Substitutions in an antibody Fv against a DUF433 protein

The surface covered by the binder, on a bacterial DUF433 domain-containing protein, consisted of helices and adjoining loops bearing both nonpolar and charged side chains. All structures and effects described here were computed, and none was confirmed by experiment.

Target: MEEMKTNRDDYGPAVATQYAYIAQADGVRGGHAIIAGTRIGVHDVIGLLQNGETVDSVVTQSFPNLTRAQVYECLAYYEDHRGEIDVLVARQMSRETV

Starting Fv: VH: QVQLQESGPGLVKPSETLSLTCTVSGGSIGSSNHLWGWIRQPPGKGLEWIGSIYYGGRTSYNPSLKSRVTISVDTSKNQFSLKMNSMTAADTAVYYCARIDLKGFYSPDPGDGGPTDYWGQGTLVTVSS VL: QSALTQPPSVSGAPGQRVAISCTGSSAKIGEDLGVHWYQQLPRTAPKLLIYGDKNRASGVPDRFSGSQSGTSASLVITGLQPEDEADYFCQSYGPYTKRLVFGTGTKVTVL

Predicted starting complex, target first:
Amino acid sequence: MEEMKTNRDDYGPAVATQYAYIAQADGVRGGHAIIAGTRIGVHDVIGLLQNGETVDSVVTQSFPNLTRAQVYECLAYYEDHRGEIDVLVARQMSRETV
Amino acid sequence: QVQLQESGPGLVKPSETLSLTCTVSGGSIGSSNHLWGWIRQPPGKGLEWIGSIYYGGRTSYNPSLKSRVTISVDTSKNQFSLKMNSMTAADTAVYYCARIDLKGFYSPDPGDGGPTDYWGQGTLVTVSS
Amino acid sequence: QSALTQPPSVSGAPGQRVAISCTGSSAKIGEDLGVHWYQQLPRTAPKLLIYGDKNRASGVPDRFSGSQSGTSASLVITGLQPEDEADYFCQSYGPYTKRLVFGTGTKVTVL
């Protein structure tokens, strides 16, 4: 793959994963795992759940255009990629709270 | 075109409660793609976010203000409101209501969610005896 | 609570270029989340200028541009005009805490 530029608007097509709703796309959310067709990172959803939300509150109050299936698949992805997602959650939480 | 307008008293005595209302026109407050926020600016100083509400009732507050702030929504009147207890001279500021646009989160297109795309005119609230 | 760091002021002559930095948020990696920019003319409410780092809001002239690189976001005004004299604020949105964080503000002076 070609070296990524730092320009966030220079993005490529989404690359499918083994998960129905999880994709990655250059220039979208830093190229990290996202819910396909959105700019919502798996780590965005996992961070909400770790910060005391439930699956229900995520889909009714925080990201109401998401489905429960999309959120459950973020949890499945997380179980397979804990180290990756934990780093992203910690970085983002530190930035939001400092 | 969406418009927001603050209303409420311009003068509040120390220790009393500020109560402001924002009336939304030209669009519905009952939108899944938006948050409704309060932001203040002391004279000659920067902008401070106070809190936001989703029309379903979920609130988020600035931690430094959380203990004395309540934001509520009345969808039937297309309005949302701010109450801030225990006002002091340090709370003298222009208070803005605003809309926060979350649509950018739901599309791969460039532009992230969370800009404040519409602002009210602002109302000066002075805390003085 | 926390604020994004901006220089207190910048200045330029008409026709020149000025740049305003914004640090302490999503700029750490440069790809995570966008930064939004507001113009506040004297005695007026702020107005959305740039969203998601570089996307101009409706009616904003193309002499205003934004970018994110490395550890910071930047707003650039080229062809500086007298009406550009205003305060400029950056802003981020935190999806975990649902907090808005504004920058400290930069006064642009046209000489």

The prefixes H: and L: mark the binder's heavy and light chains, and unprefixed residues belong to the target. Numbering is sequential along each chain. Each variant was built on and compared with the reference, the best design up to that point.

H:p.Arg58Ser, in CDR-H2, was favored by the calculation and became the reference. The arginine had packed against Glu53 and formed a salt bridge with it, whereas serine made no lasting contact. That loss does not explain the gain, but it suggests the bridge was dispensable.

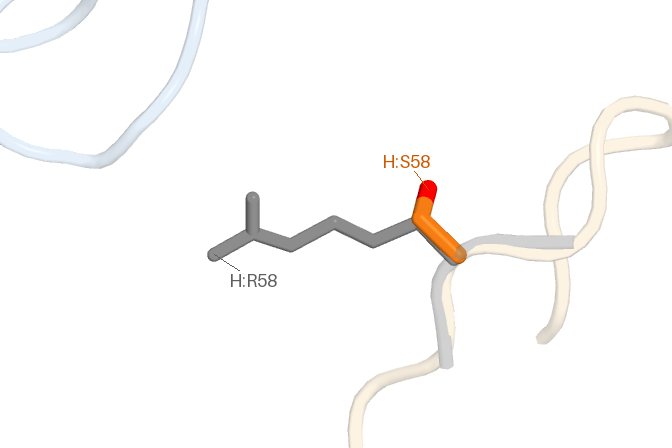
H:p.Arg58Ser, with the old side chain gray and the new one orange; target residues, blue in close-ups, are too distant to appear here. In every panel, a dashed line is a polar contact in that particular model; the discussion ignores those that don't recur across predictions.

L:p.Tyr96Lys, in CDR-L3, was predicted to be strongly deleterious. The tyrosine had hydrogen-bonded to the His43 backbone and nestled among helical residues including Gly47, Val89, Gln92 and Met93. With lysine, the binder could not be placed reliably, plausibly because this largely nonpolar site accommodates a charge poorly.

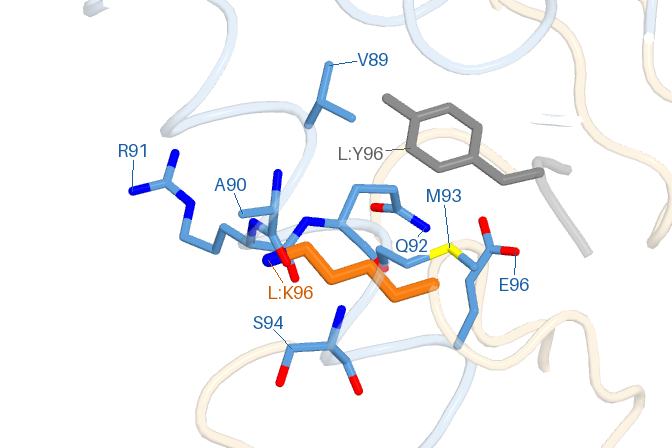
L:p.Tyr96Lys on the reference pose, near Val89, Gln92, Met93 and Glu96.

H:p.Asn33Tyr with L:p.Lys28Asn gave a much poorer predicted binder. In CDR-H1 the asparagine had made no consistent contact, while in CDR-L1 the lysine had hydrogen-bonded to the Val98 backbone. No dependable pose emerged, and either the added bulk or the lost bond could have been responsible.

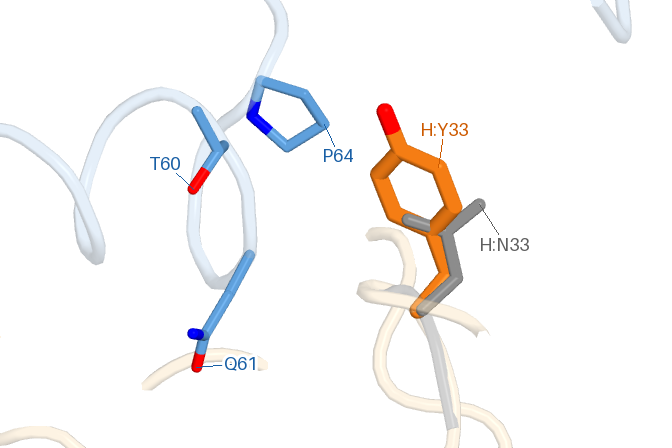
H:p.Asn33Tyr on the reference pose, near Thr60, Gln61 and Pro64.

L:p.Glu31Asp, in CDR-L1, was predicted to be neutral and was not kept. The glutamate had no stable partner, and the shorter acid only grazed Gly30. L:Asp32 lost its packing and salt bridge with Arg29 while L:Pro95 gained packing against Asp44, perhaps an even trade.

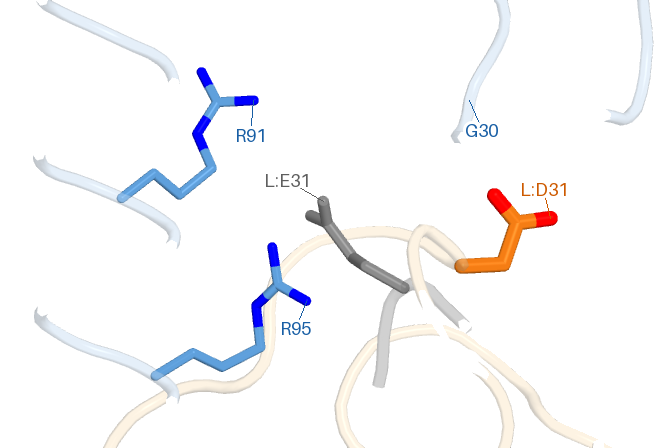
L:p.Glu31Asp with Gly30, Arg91 and Arg95.

L:p.Leu33Val, also in CDR-L1, was heavily disfavored by the calculation. Both side chains merely brushed Gln92 and Arg95. L:Asp32 stopped packing against Arg29, but that had also happened in the preceding neutral variant, so the contacts leave the penalty unexplained.

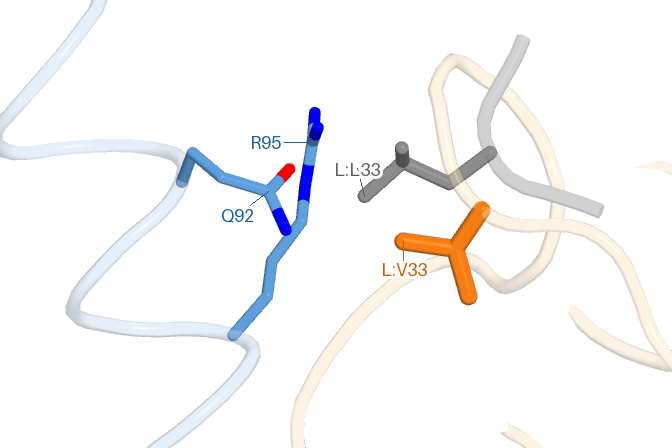
L:p.Leu33Val beside Gln92 and Arg95.

L:p.Leu33Lys was predicted to impair binding severely. Lysine gave up even leucine's light contacts, and the binder shifted on the target. Since both a smaller branched residue and a charged one fared badly, leucine's size and shape may have helped position the loop.

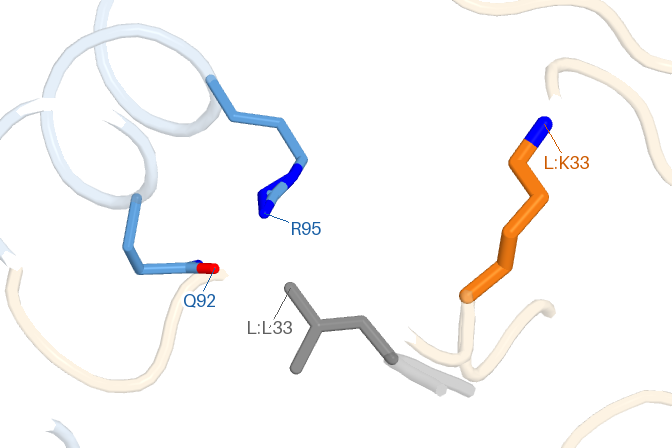
L:p.Leu33Lys beside Gln92 and Arg95.

The CDR-H3 pair H:p.Lys103Arg and H:p.Tyr106Asn was predicted to be markedly deleterious. Neither basic residue held on to the target. The tyrosine had rested on Pro64, whereas asparagine only skimmed Asn65, and L:Thr97 lost its packing on Glu96. Removing a large hydrophobic surface is a plausible cause, although the substitutions were not separated.

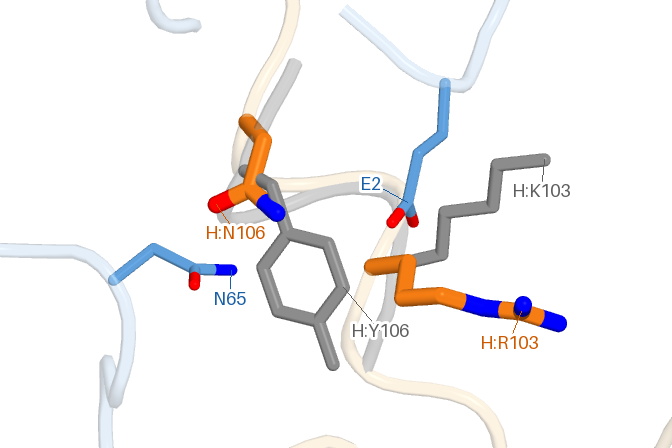
H:p.Tyr106Asn and H:p.Lys103Arg with Glu2 and Asn65.

H:p.Tyr106Phe with H:p.Asp109Pro, both in CDR-H3, was predicted to improve binding, and the pair entered the reference. The pose shifted: where tyrosine had lain on Pro64, phenylalanine packed against Ile40, Phe63 and Asn65 and formed a backbone-to-backbone hydrogen bond with Arg39. Proline gave up the aspartate's salt bridge to Arg39, and L:Asp32 lost its bridge to Arg29.

Meanwhile the backbone of CDR-L1 gained hydrogen bonds, from L:Glu31 to Arg29 and from L:Asp32 and L:Leu33 to Arg39. Nonpolar packing and backbone bonds apparently outweighed the lost charge pairs, though neither substitution can be credited alone.

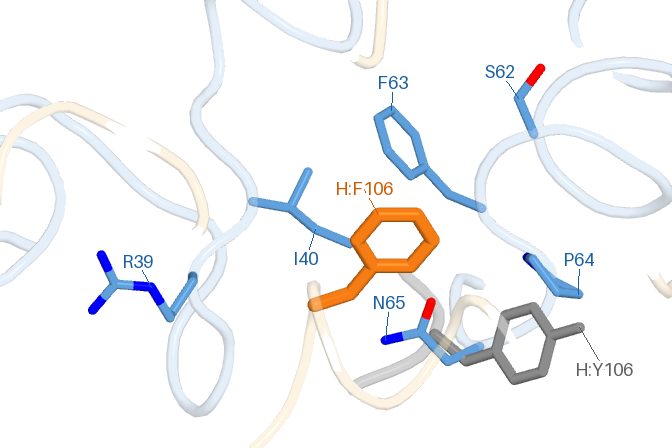
H:p.Tyr106Phe among Arg39, Ile40, Phe63, Pro64 and Asn65.

The calculation strongly disfavored H:p.Tyr55Trp with L:p.Asp32Tyr. The CDR-H2 position made no sustained contact with either ring. In CDR-L1, tyrosine leaned on Arg95 but lost the aspartate's salt bridge to it and the backbone bond to Arg39. H:Phe106 also lost its bond to Arg39, suggesting that added bulk at one position or the other disturbed the fit.

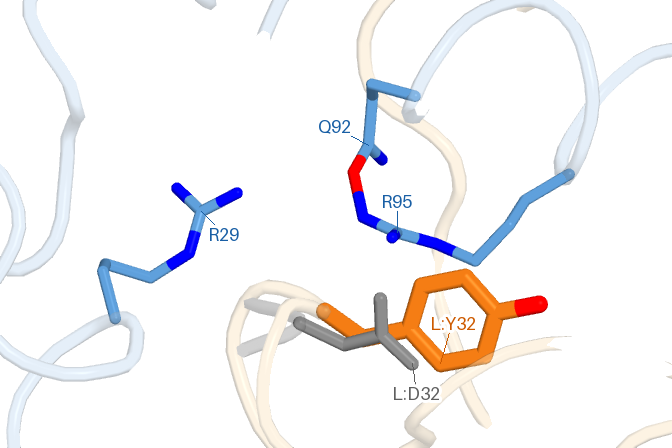
L:p.Asp32Tyr with Arg29, Gln92 and Arg95.

L:p.Asp32Gly with L:p.Lys54Ser left predicted binding about the same and was not retained. Glycine replaced the aspartate's bonds to Arg39 and Arg95 with a backbone bond to Arg29, and in CDR-L2 serine dropped the lysine's packing on Asp10. L:Glu31 lost its bridge to Arg95, but L:Ser25 and L:Lys28 bonded to that residue's backbone and H:Pro108 packed on Thr38. The charge of L:Asp32 thus seemed replaceable when other contacts compensated.

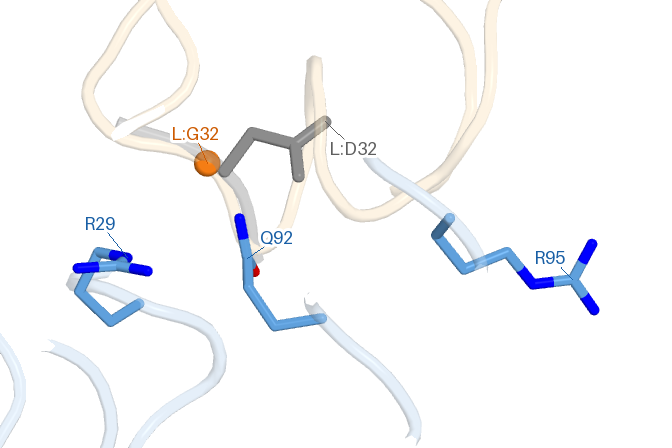
L:p.Asp32Gly with Arg29, Gln92 and Arg95.

L:p.Ile29Leu with L:p.Pro95Val made a better predicted binder, which became the reference. In CDR-L1, leucine came just within reach of Gly30, where isoleucine had no regular contact. In CDR-L3, proline had packed on Phe63 and Glu96; valine packed on Asp44, Leu48 and Phe63 and bonded to Glu96 through its backbone. Unlike proline, valine has an amide hydrogen to donate, and its branched side chain may have filled this patch better. L:Glu31 also gained a hydrogen bond to His32, while H:Phe106 left Asn65. The benefit belongs to the pair, as neither was tried alone.

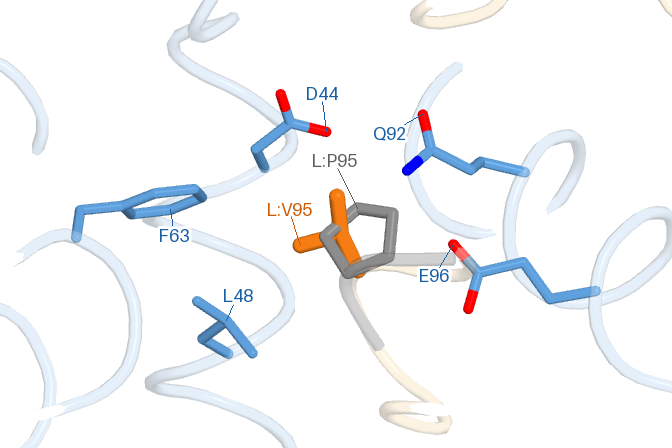
L:p.Pro95Val with Asp44, Leu48, Phe63 and Glu96.

H:p.Lys103Gln with L:p.Asn55Leu was neutral in the calculation and was set aside. Glutamine turned the lysine's glancing contact with Asn65 into a hydrogen bond, while the CDR-L2 position engaged the target neither before nor after. A peripheral bond may gain little over bonding to water.

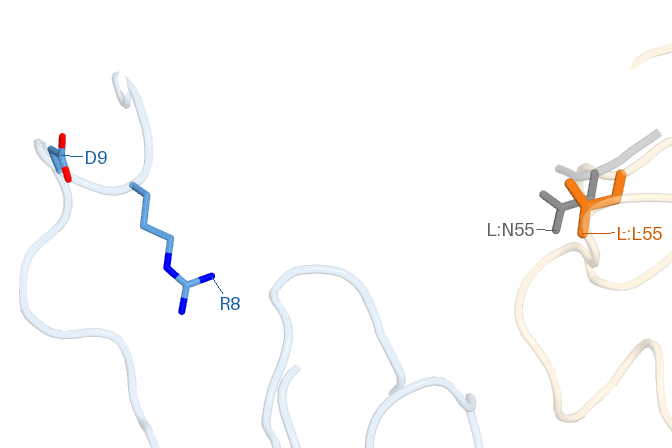
L:p.Asn55Leu near Arg8 and Asp9.

L:p.Glu31Gln with L:p.Arg99Pro was predicted to impair binding greatly. In this reference the glutamate formed salt bridges with Arg91 and Arg95 and a hydrogen bond with His32. Glutamine kept only the backbone bond to Arg29, and the binder moved. The arginine in CDR-L3 had been marginal to the interface, as was the proline. Losing the charge is a reasonable explanation, but proline could also have distorted its loop.

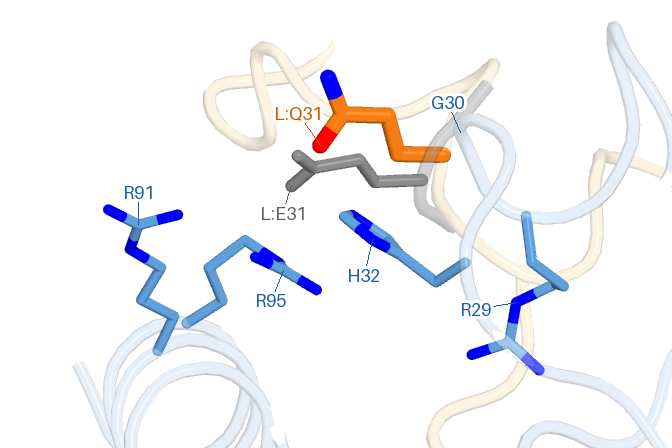
L:p.Glu31Gln with Arg29, His32, Arg91 and Arg95.

H:p.Gly57Ala with L:p.Tyr96Leu was predicted to have little effect, so the reference stood. The CDR-H2 position stayed clear of the target. Leucine lost the tyrosine's contacts with His43 and Val89 but preserved its other packing and added a backbone bond to Asn51. L:Thr97 gained packing on Met93 as L:Val95 lost Leu48. Set beside the lysine variant, this suggests that the site needed hydrophobic bulk more than an aromatic ring.

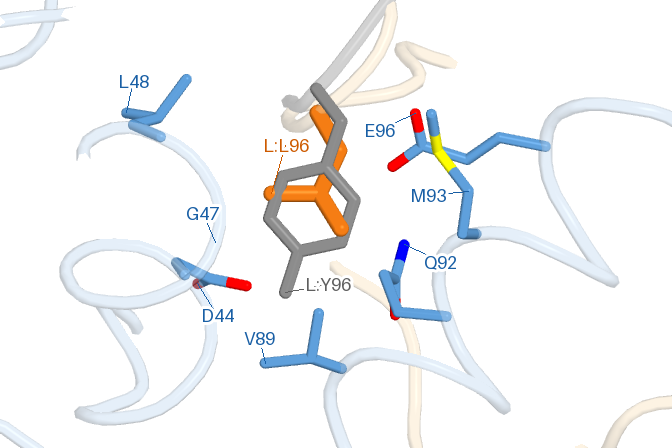
L:p.Tyr96Leu among Asp44, Gly47, Leu48, Gln92, Met93 and Glu96.

H:p.Tyr54Asn with H:p.Pro110Gly was neither favored nor disfavored and was not adopted. In CDR-H2, packing on Gln61 dwindled to a light touch, while the CDR-H3 position had no firm contact either way. L:Glu31 lost its bond to His32, but new packing of H:Pro108 on Thr38 and a salt bridge from L:Asp53 to Arg39 may have offset the losses.

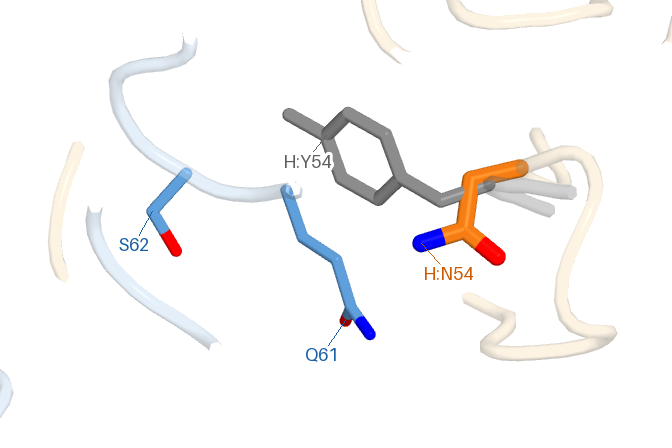
H:p.Tyr54Asn beside Gln61 and Ser62.

H:p.Gly56Ser with H:p.Phe106Met was predicted to be neutral and was not carried forward. Serine hydrogen-bonded to Gln61, which the CDR-H2 glycine had only approached, and L:Glu31 lost its bond to His32. Methionine reproduced phenylalanine's packing on Ile40 and Phe63 and its backbone bond to Arg39, so a flexible nonpolar chain appeared to serve as well as the ring.

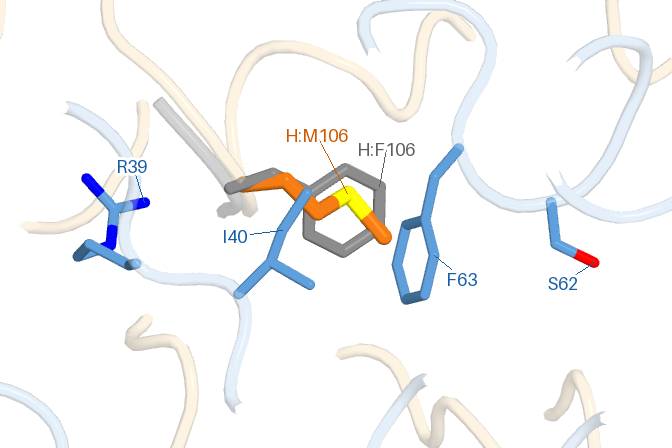
H:p.Phe106Met with Arg39, Ile40 and Phe63.

The best design overall carried H:p.Arg58Ser, H:p.Tyr106Phe, H:p.Asp109Pro, L:p.Ile29Leu and L:p.Pro95Val. It was a far better predicted binder than the starting Fv, and its interface was modelled with confidence.

Final Fv: VH: QVQLQESGPGLVKPSETLSLTCTVSGGSIGSSNHLWGWIRQPPGKGLEWIGSIYYGGSTSYNPSLKSRVTISVDTSKNQFSLKMNSMTAADTAVYYCARIDLKGFFSPPPGDGGPTDYWGQGTLVTVSS VL: QSALTQPPSVSGAPGQRVAISCTGSSAKLGEDLGVHWYQQLPRTAPKLLIYGDKNRASGVPDRFSGSQSGTSASLVITGLQPEDEADYFCQSYGVYTKRLVFGTGTKVTVL

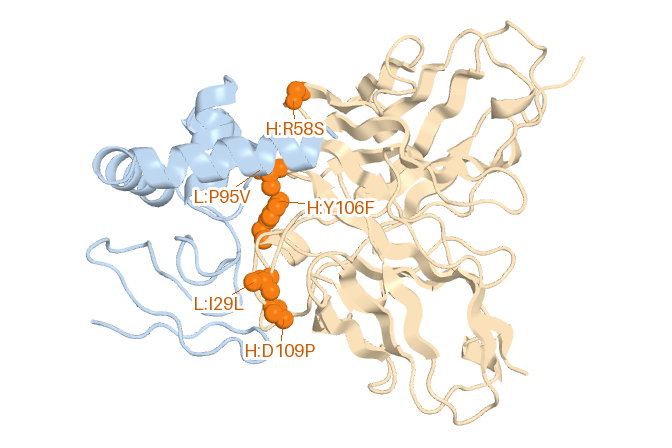
The final complex, with the target pale blue, the binder pale orange and the substituted side chains as orange spheres.

Against this target, the predictions favored a hydrophobic core supplied by the two CDR3 loops. It comprised tyrosine or leucine at L:96 among Gly47, Leu48, Gln92 and Met93, valine at L:95 against Leu48 and Phe63, and phenylalanine or methionine at H:106 against Ile40 and Phe63. Around it, the preferred design made backbone hydrogen bonds to Arg29, Arg39 and Glu96. It kept leucine at L:33 and an acid at L:31 facing Arg91 and Arg95, with aspartate or glycine tolerated at L:32.

The calculations argued against lysine at L:96 and against valine or lysine at L:33. Less certainly, because these came in pairs, they disfavored asparagine at H:106, tyrosine at L:32 or H:33, and an uncharged amide at L:31. Salt bridges from H:58 and H:109 appeared expendable, and variants with extra hydrogen bonds to Gln61 or Asn65 brought no predicted gain.